The target was a bacterial methylated-DNA-[protein]-cysteine S-methyltransferase DNA binding domain-containing protein.

Target sequence: MSGPLYESIYRLVRQVPPGKVVTYGQVARVVGGCSARMVGFAMAALQEGMNVPWQRVINAKGRISPHGFGYGSALQKQLLEEEGIIFRPDGSIDFDVYGWLPAESFYREE

Starting nanobody binder, numbered sequentially along the chain: DVQLVESGGGLVQPGGSLRLSCAASGFIDELEFMGWFRQAPGKEREFIGAILLAGGEIFYAVSVKGRFTISRDNSKNTLYLQMNSLRPEDTAVYYCAAAGEEADEVDDSDYYWGQGTLVTVSS

A model of the two together, with the target as the first chain:
């Protein structure tokens, strides 16, 4: 189940526009058949050249994960700031401003 | 309550191998995953790999893929990390981690953690 599920996770995350974010749980709910932890593990498994914007996936508290799935929390923050995201003083991201809602048509992926 | 106890750390030369073990006890039937993290001095804790306990799917961080292998023995509730082709940059304290379905998926505040086992890769 990891092969097609990985592809679905990556395909959804590729749709997140610059300057927008989603949560691990949100991705998991849209893709189905996986947990938020599997989404995090999938981001950690990314290889260079796969063109998945892993930096746009944050935790349910609106924060970058402290243990840093993927390529580390400092890089993730830098990339999001370059995309125009402004972090609150406590390190959280205002999901009302920067949150992205996947299109409902994703459930019918070909 | 879940208790995790790591073992198998030590000093090894570059190119060498070690096998780490993590014994789980307590209310382990509720766990969703078990996995390995590491922390080098002055760096943040890094995900290494994990196994989903229901389906047996295994995930590896890119930095260790092809060199490290996760396996487990369900009869002993033990998770293993086989580390081959070790490099000096693999030097770290290695932690076993686990969580149930209701834990925060990436905040790790709800994870169970072992106390860690030190791996030193040095000539």
């Amino acid at each position: 189940m990891s092969g097609p599920l990985y592809e679905s996770i990556y395909r959804l995350v590729r749709q997140v526009p610059p300057g927008k974010v989603v949560t691990y749980g949100q991705v998991a709910r849209v893709v189905g058949g996986c947990s938020a932890r599997m989404v995090g593990f999938a981001m950690a498994a990314l290889q260079e050249g796969m063109n998945v914007p892993w930096q746009r996936v944050i935790n349910a508290k609106g924060r970058i994960s402290p243990h840093g799935f993927g390529y580390g929390s400092a890089l993730q923050k830098q990339l999001l700031e370059e995309e125009g995201i402004i972090f609150r003083p406590d390190g959280s991201i205002d999901f009302d401003v920067y949150g992205w809602l996947p299109a409902e048509s994703f459930y019918r992926e070909e | 309550d879940v208790q995790l106890v790591e073992s198998g750390g030590g000093l090894v030369q570059p190119g060498g191998s070690l096998r780490l073990s993590c014994a789980a006890s307590g209310f382990i039937d509720e766990l969703e995953f078990m996995g390995w993290f590491r922390q080098a001095p002055g760096k943040e804790r890094e995900f290494i790999g994990a196994i989903l306990l229901a389906g047996g799917e295994i995930f590896y961080a890119v930095s260790v893929k092809g060199r490290f292998t996760i396996s487990r023995d369900n009869s002993k509730n033990t998770l293993y990390l086989q580390m081959n082709s070790l490099r000096p940059e693999d030097t770290a304290v290695y932690y076993c981690a686990a969580a149930g379905e209701e834990a925060d998926e990436v905040d790790d505040s709800d994870y169970y953690w072992g106390q860690g086992t030190l791996v030193t890769v040095s000539s």

All structures and effects on binding were computed predictions, not measurements.

## Step 1: Phe33Asn and Ile58Thr

The starting binder received Phe33Asn in CDR1 and Ile58Thr in CDR2. Phe33 had rested against target Arg37 and Phe41, whereas Ile58 had only grazed target Tyr6. Predicted binding was essentially unchanged, and the starting design was retained.

Asn33 made only marginal contact with the same residues, and Thr58 had no consistent partner. Binder Ala99 and Asp110 gained packing and a salt bridge, respectively, with target Arg37, which may have offset the loss of the aromatic ring.

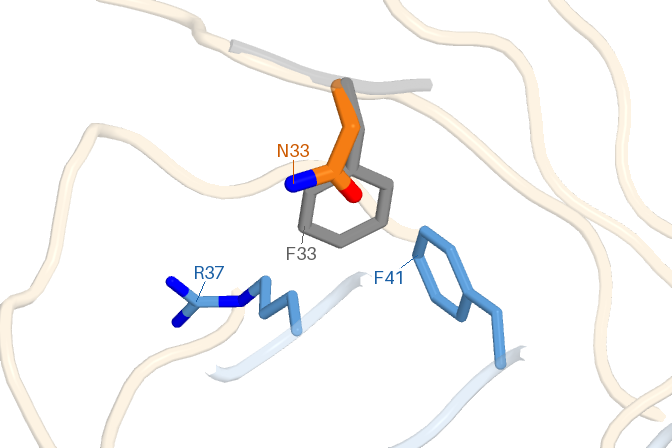
Phe33Asn is shown near target Arg37 and Phe41, with the old side chain in gray, the new one in orange and target residues in blue. Dashes in these pictures mark polar contacts in a single prediction; the text counts only contacts that most of the models share.

## Step 2: Ala50Val and Asp107Thr

Ala50Val enlarged a CDR2 residue that lay against target Phe41, and Asp107Thr removed a CDR3 carboxylate paired with target Lys61. The variant was a poorer predicted binder than the starting design and was set aside.

Its binding pose could not be modelled reliably. Crowding by the branched valine and loss of the salt bridge were both plausible causes, but they could not be separated.

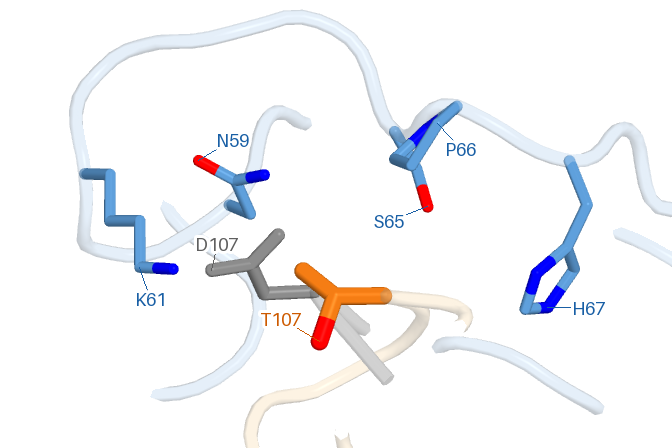
Asp107Thr is shown with target Asn59, Lys61, Ser65, Pro66 and His67.

## Step 3: Leu52Ile and Asp108Glu

This step combined Leu52Ile in CDR2 with Asp108Glu in CDR3. Leu52 had contacted target Met38 and Phe41, and Asp108 had lain against target His67. Together the changes were expected to enhance affinity, and the variant became the best design so far.

Ile52 kept the same hydrophobic partners, while Glu108 added a hydrogen bond to target His67. The longer acidic side chain may have reached this loop more easily, although a better fit of isoleucine could also have contributed.

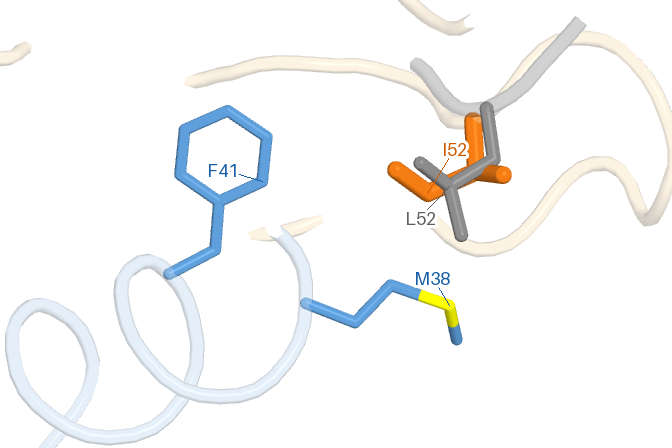
Leu52Ile is shown beside target Met38 and Phe41.

## Step 4: Ala50Asn

The single change Ala50Asn replaced the CDR2 methyl group that met target Phe41. It was expected to reduce affinity sharply, so alanine was kept.

No reliable pose emerged. Asparagine is larger and more polar than alanine, and the valine tried earlier is also larger, so limited room beside the target's aromatic ring offered an explanation consistent with both variants.

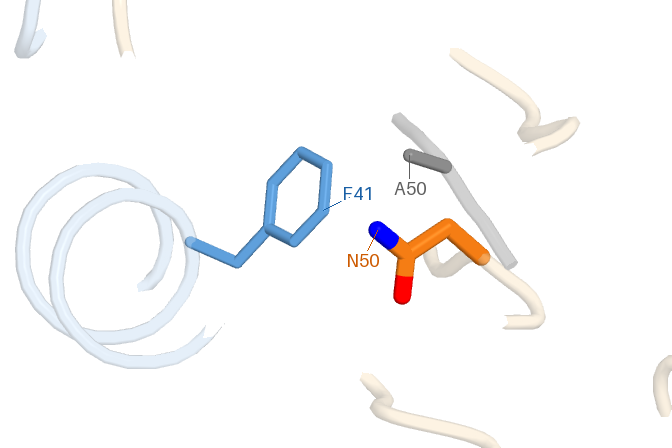
Ala50Asn is shown next to target Phe41.

## Step 5: Ile52Trp and Asp104Ser

Ile52Trp in CDR2 was paired with Asp104Ser in CDR3. Ile52 had packed against target Met38 and Phe41, and Asp104 had formed a backbone hydrogen bond to target Arg37. The result was a much poorer predicted binder than the best design so far, and neither change was kept.

The binder could not be placed with confidence. Tryptophan may have been too bulky for this helical surface, but an effect of serine on CDR3 could not be excluded.

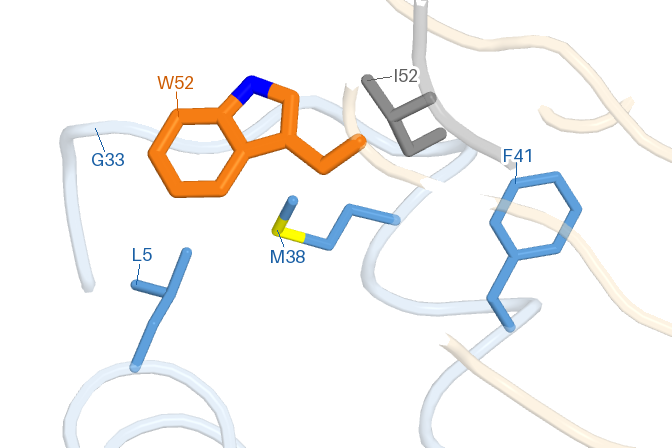
Ile52Trp is shown with target Leu5, Gly33, Met38 and Phe41.

## Step 6: Phe33Lys

Phe33Lys placed a positive charge in CDR1 where the ring had contacted target Arg37 and Phe41. A large reduction in affinity was predicted, and Phe33 was retained.

The pose was too uncertain to assign contacts. Because neutral asparagine had been tolerated here in step 1, albeit alongside another change, repulsion from target Arg37 seemed a likelier cause than loss of the ring alone.

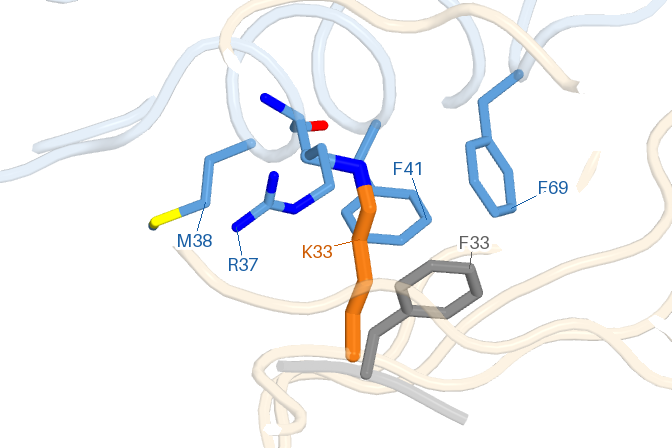
Phe33Lys is shown among target Arg37, Met38, Phe41 and Phe69.

## Step 7: Gly100Gln and Ser109Asp

Gly100Gln and Ser109Asp both altered CDR3. Gly100 had made a backbone hydrogen bond to target Arg37, while Ser109 had lacked a stable contact. The pair gave a better predicted binder and was carried forward.

Gln100 preserved the backbone bond, and Asp109 formed a salt bridge with target Lys61. Binder Val106 shifted its packing from target Asn59 to Ala36 and Arg37, and binder Glu108 traded its hydrogen bond with target His67 for one with Ser65. The added charge pairing and a resettled loop may both have helped.

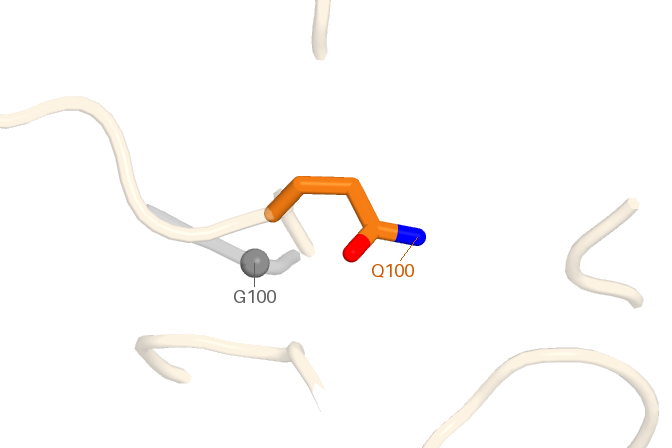
Gly100Gln is shown with no target residue close enough to be drawn.

## Step 8: Phe59Ile and Glu105Arg

Phe59Ile in CDR2 accompanied Glu105Arg in CDR3. Phe59 had covered target Tyr6, Met38, Phe41 and Ala42. Glu105 had hydrogen-bonded to target Thr23 and the Gly25 backbone, packed against Gly25 and Ala60, and formed a salt bridge with Arg29. These changes were expected to reduce affinity and were dropped.

Ile59 reached only target Tyr6 and Phe41, and Arg105 merely brushed target Arg37. Binder Ile52 also lost target Met38, and binder Glu108 lost its bond to target Ser65. Reduced hydrophobic coverage and charge reversal near target Arg29 were both likely liabilities.

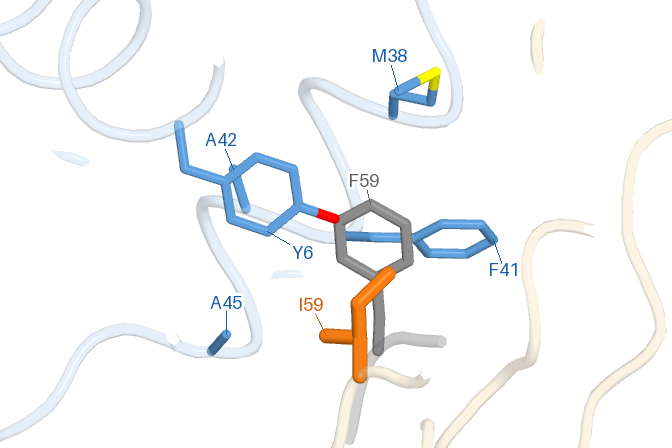
Phe59Ile is shown with target Tyr6, Met38, Phe41, Ala42 and Ala45.

## Step 9: Ala99Gly and Val106Pro

CDR3 received Ala99Gly and Val106Pro. Ala99 had lightly touched target Arg37, whereas Val106 had contacted target Tyr24, Ala36 and Arg37 and shared a backbone hydrogen bond with Ala60. The variant was a poorer predicted binder, leaving the best design so far in place.

Gly99 had no lasting contact. Pro106 kept the packing but lost the backbone bond, probably because proline has no amide hydrogen to donate. Polar links from binder Glu44, Asp107 and Glu108 to target Ser73, Lys61 and Ser65, respectively, also disappeared.

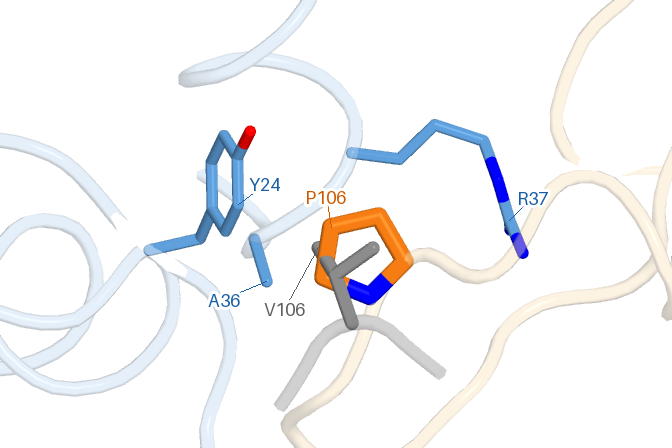
Val106Pro is shown beside target Tyr24, Ala36 and Arg37.

## Step 10: Phe59Tyr and Tyr111Phe

Phe59Tyr added a hydroxyl in CDR2, and Tyr111Phe removed one in CDR3. Phe59 had lain against target Tyr6, Met38, Phe41 and Ala42, and Tyr111 against target Arg37. Predicted affinity fell, and both changes were discarded.

Phe111 kept its partner, but Tyr59 lost target Met38. Binder Asp104 gained contact with target Gly25, while binder Glu108 lost its bond to target Ser65 and binder Trp113 left target His67. A hydroxyl may have suited the hydrophobic patch poorly, though its effect was not isolated.

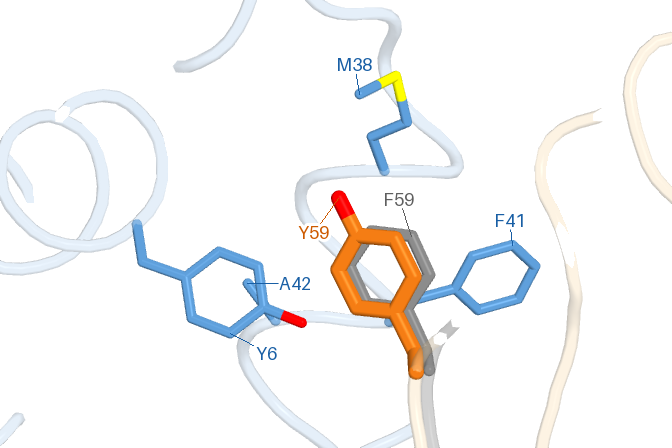
Phe59Tyr is shown with target Tyr6, Met38, Phe41 and Ala42.

## Step 11: Glu102Trp and Asp104Gln

Glu102Trp and Asp104Gln each removed a negative charge from CDR3. Glu102 had grazed target Arg37, and Asp104 had by now formed a backbone hydrogen bond to target Arg29. The combination was expected to reduce affinity greatly and was not adopted.

Trp102 found no steady partner, and Gln104 only skimmed target Ala36 and Arg37. Binder Ala99 gained packing against target Arg37, but binder Phe59, Glu108 and Trp113 all lost interactions. Both variants that replaced Asp104 fared badly, suggesting that it supported the loop's shape, although each also introduced a tryptophan.

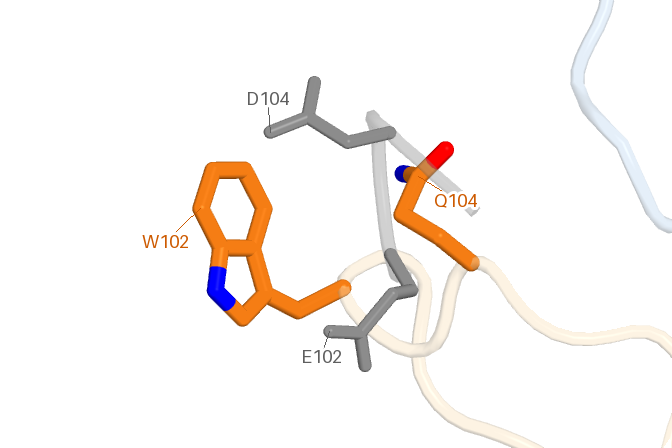
Asp104Gln and Glu102Trp are shown with the old binder laid onto the new pose and no target residue close enough to be drawn.

## Step 12: Ile58Val and Glu108Arg

Ile58Val shortened a CDR2 residue at the edge of target Tyr6. Glu108Arg reversed the charge of a CDR3 residue that hydrogen-bonded to target Asn59 and Ser65 and lay against Pro66 and His67. This produced a poorer predicted binder, which was set aside.

Val58 behaved like isoleucine, whereas Arg108 left the target loop and only brushed target Arg37. Binder Asp107 exchanged its salt bridge with target Lys61 for contacts with Asn59 and Pro66. Binder Tyr111 gained a hydrogen bond to target Arg37, and binder Trp113 lost target His67. Disruption of the glutamate's polar network seemed the likelier cause.

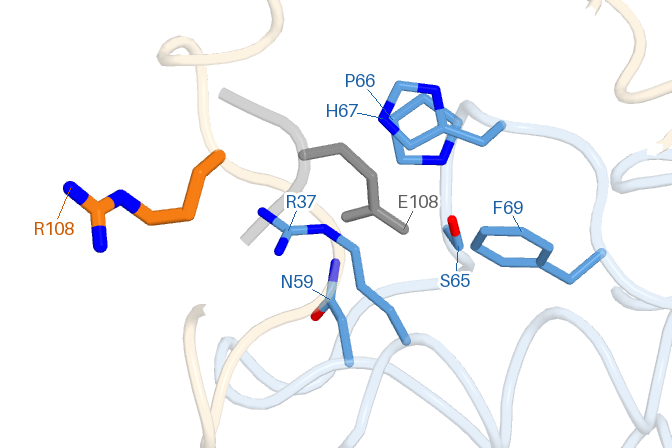
Glu108Arg is shown with target Arg37, Asn59, Ser65, Pro66, His67 and Phe69.

## Step 13: Ile58Met

Ile58Met alone altered the CDR2 position that lightly touched target Tyr6. Expected affinity stayed about level, and isoleucine was retained.

Met58 made only glancing contacts with target Met1 and Tyr6, consistent with a peripheral position that contributed little.

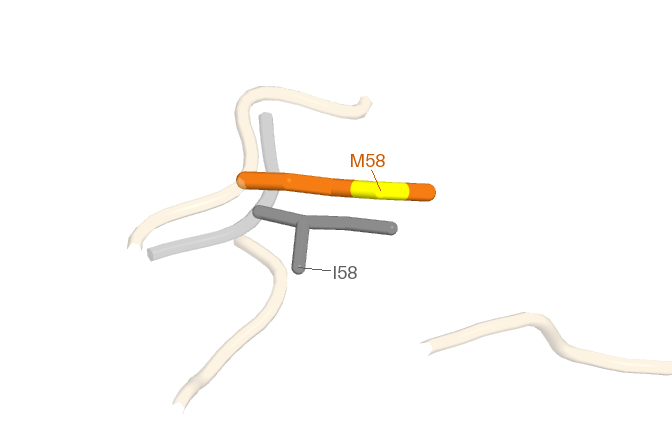
Ile58Met is shown with no target residue near enough to be drawn.

## Step 14: Glu30Ser and Glu102Gly

Glu30Ser in CDR1 was combined with Glu102Gly in CDR3. Glu30 had made no consistent contact, and Glu102 had only grazed target Arg37. The variant was a better predicted binder and became the best design so far.

Neither new residue engaged the target steadily, so the contacts did not explain the gain.

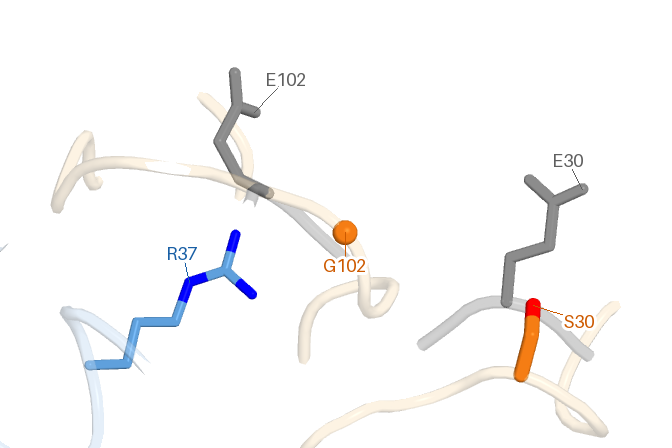
Glu102Gly and Glu30Ser are shown with target Arg37.

## Step 15: Glu105Val and Tyr111Ile

Glu105Val and Tyr111Ile introduced branched hydrophobic residues into CDR3. Glu105 had engaged target Thr23, Gly25, Arg29 and Ala60, and Tyr111 had rested on target Arg37. Affinity was expected to drop steeply, and neither change was carried forward.

Val105 made only slight contact with target Arg37 and Ala60, while Ile111 lay against target His67. Binder Ala99 gained packing with target Arg37, and binder Glu108 a backbone bond to target His67. As in step 8, losing the carboxylate's hydrogen bonds probably contributed, though the second change may also have mattered.

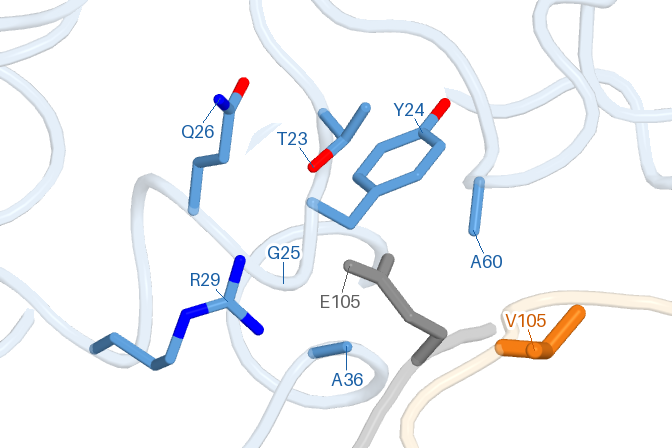
Glu105Val is shown with target residues including Thr23, Gly25, Arg29 and Ala60.

## Step 16: Glu105Asp

Glu105Asp shortened the CDR3 side chain that hydrogen-bonded to target Thr23 and the Gly25 backbone and paired with Arg29. This change was expected to enhance affinity and was kept.

Asp105 preserved those hydrogen bonds and the packing against target Gly25 and Ala60, but not the salt bridge, which therefore appeared dispensable. Binder Glu108 gained a hydrogen bond to target Asn59 and packing against Ser65, while binder Tyr111 lost its packing with target Arg37. The shorter side chain may have let CDR3 seat more favorably.

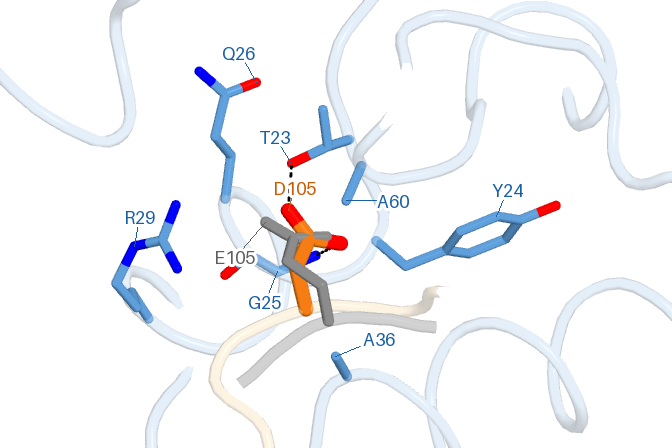
Glu105Asp is shown with target residues including Thr23, Gly25, Arg29 and Ala60.

## The resulting design and the target's preferences

The design from step 16 was the best overall and a far better predicted binder than the start, with a confidently modelled interface. It carried Glu30Ser, Leu52Ile, Gly100Gln, Glu102Gly, Glu105Asp, Asp108Glu and Ser109Asp.

Final sequence: DVQLVESGGGLVQPGGSLRLSCAASGFIDSLEFMGWFRQAPGKEREFIGAIILAGGEIFYAVSVKGRFTISRDNSKNTLYLQMNSLRPEDTAVYYCAAAQEGADDVDEDDYYWGQGTLVTVSS

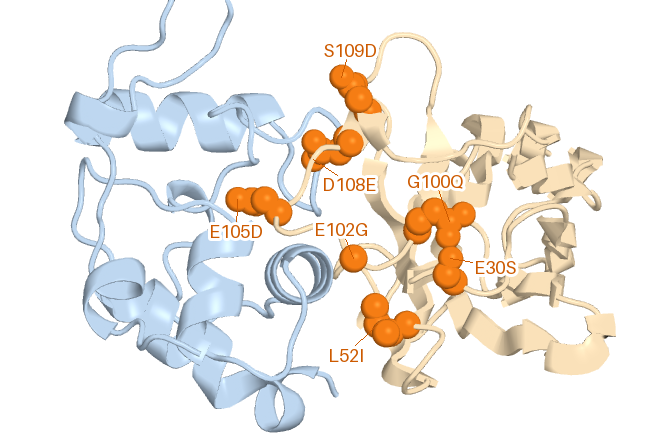
The whole final complex is shown with the target in pale blue, the binder in pale orange and side chains that differ from the start as orange spheres.

The predictions favored closely fitted hydrophobic side chains over the target helix bearing Met38 and Phe41: a small alanine at binder position 50, isoleucine at 52 and phenylalanine at 59, supported by Phe33 and framework Phe47. Binder Glu32 paired with target Arg37. Framework Phe37 and Trp113 lay against target His67, and framework Glu44 and Val62 hydrogen-bonded to target Ser73 and Ala44, respectively.

In CDR3, the predictions favored acidic residues at specific sites. These were aspartate at 105 for target Thr23 and Gly25, glutamate at 108 for target Asn59 and Ser65 to His67, and aspartates at 107 and 109 for target Lys61. They also favored keeping binder Asp104 and Val106 with their backbone hydrogen bonds. The acids at binder positions 30 and 102 were unnecessary, and position 58 appeared tolerant.

The clearest things to avoid in the binder were asparagine at 50 and lysine at 33, each tested alone. Paired changes also argued, less directly, against added bulk at 50 or 52, proline at 106, replacement of Phe59, and removal or reversal of the negative charge at 104, 105, 107 or 108.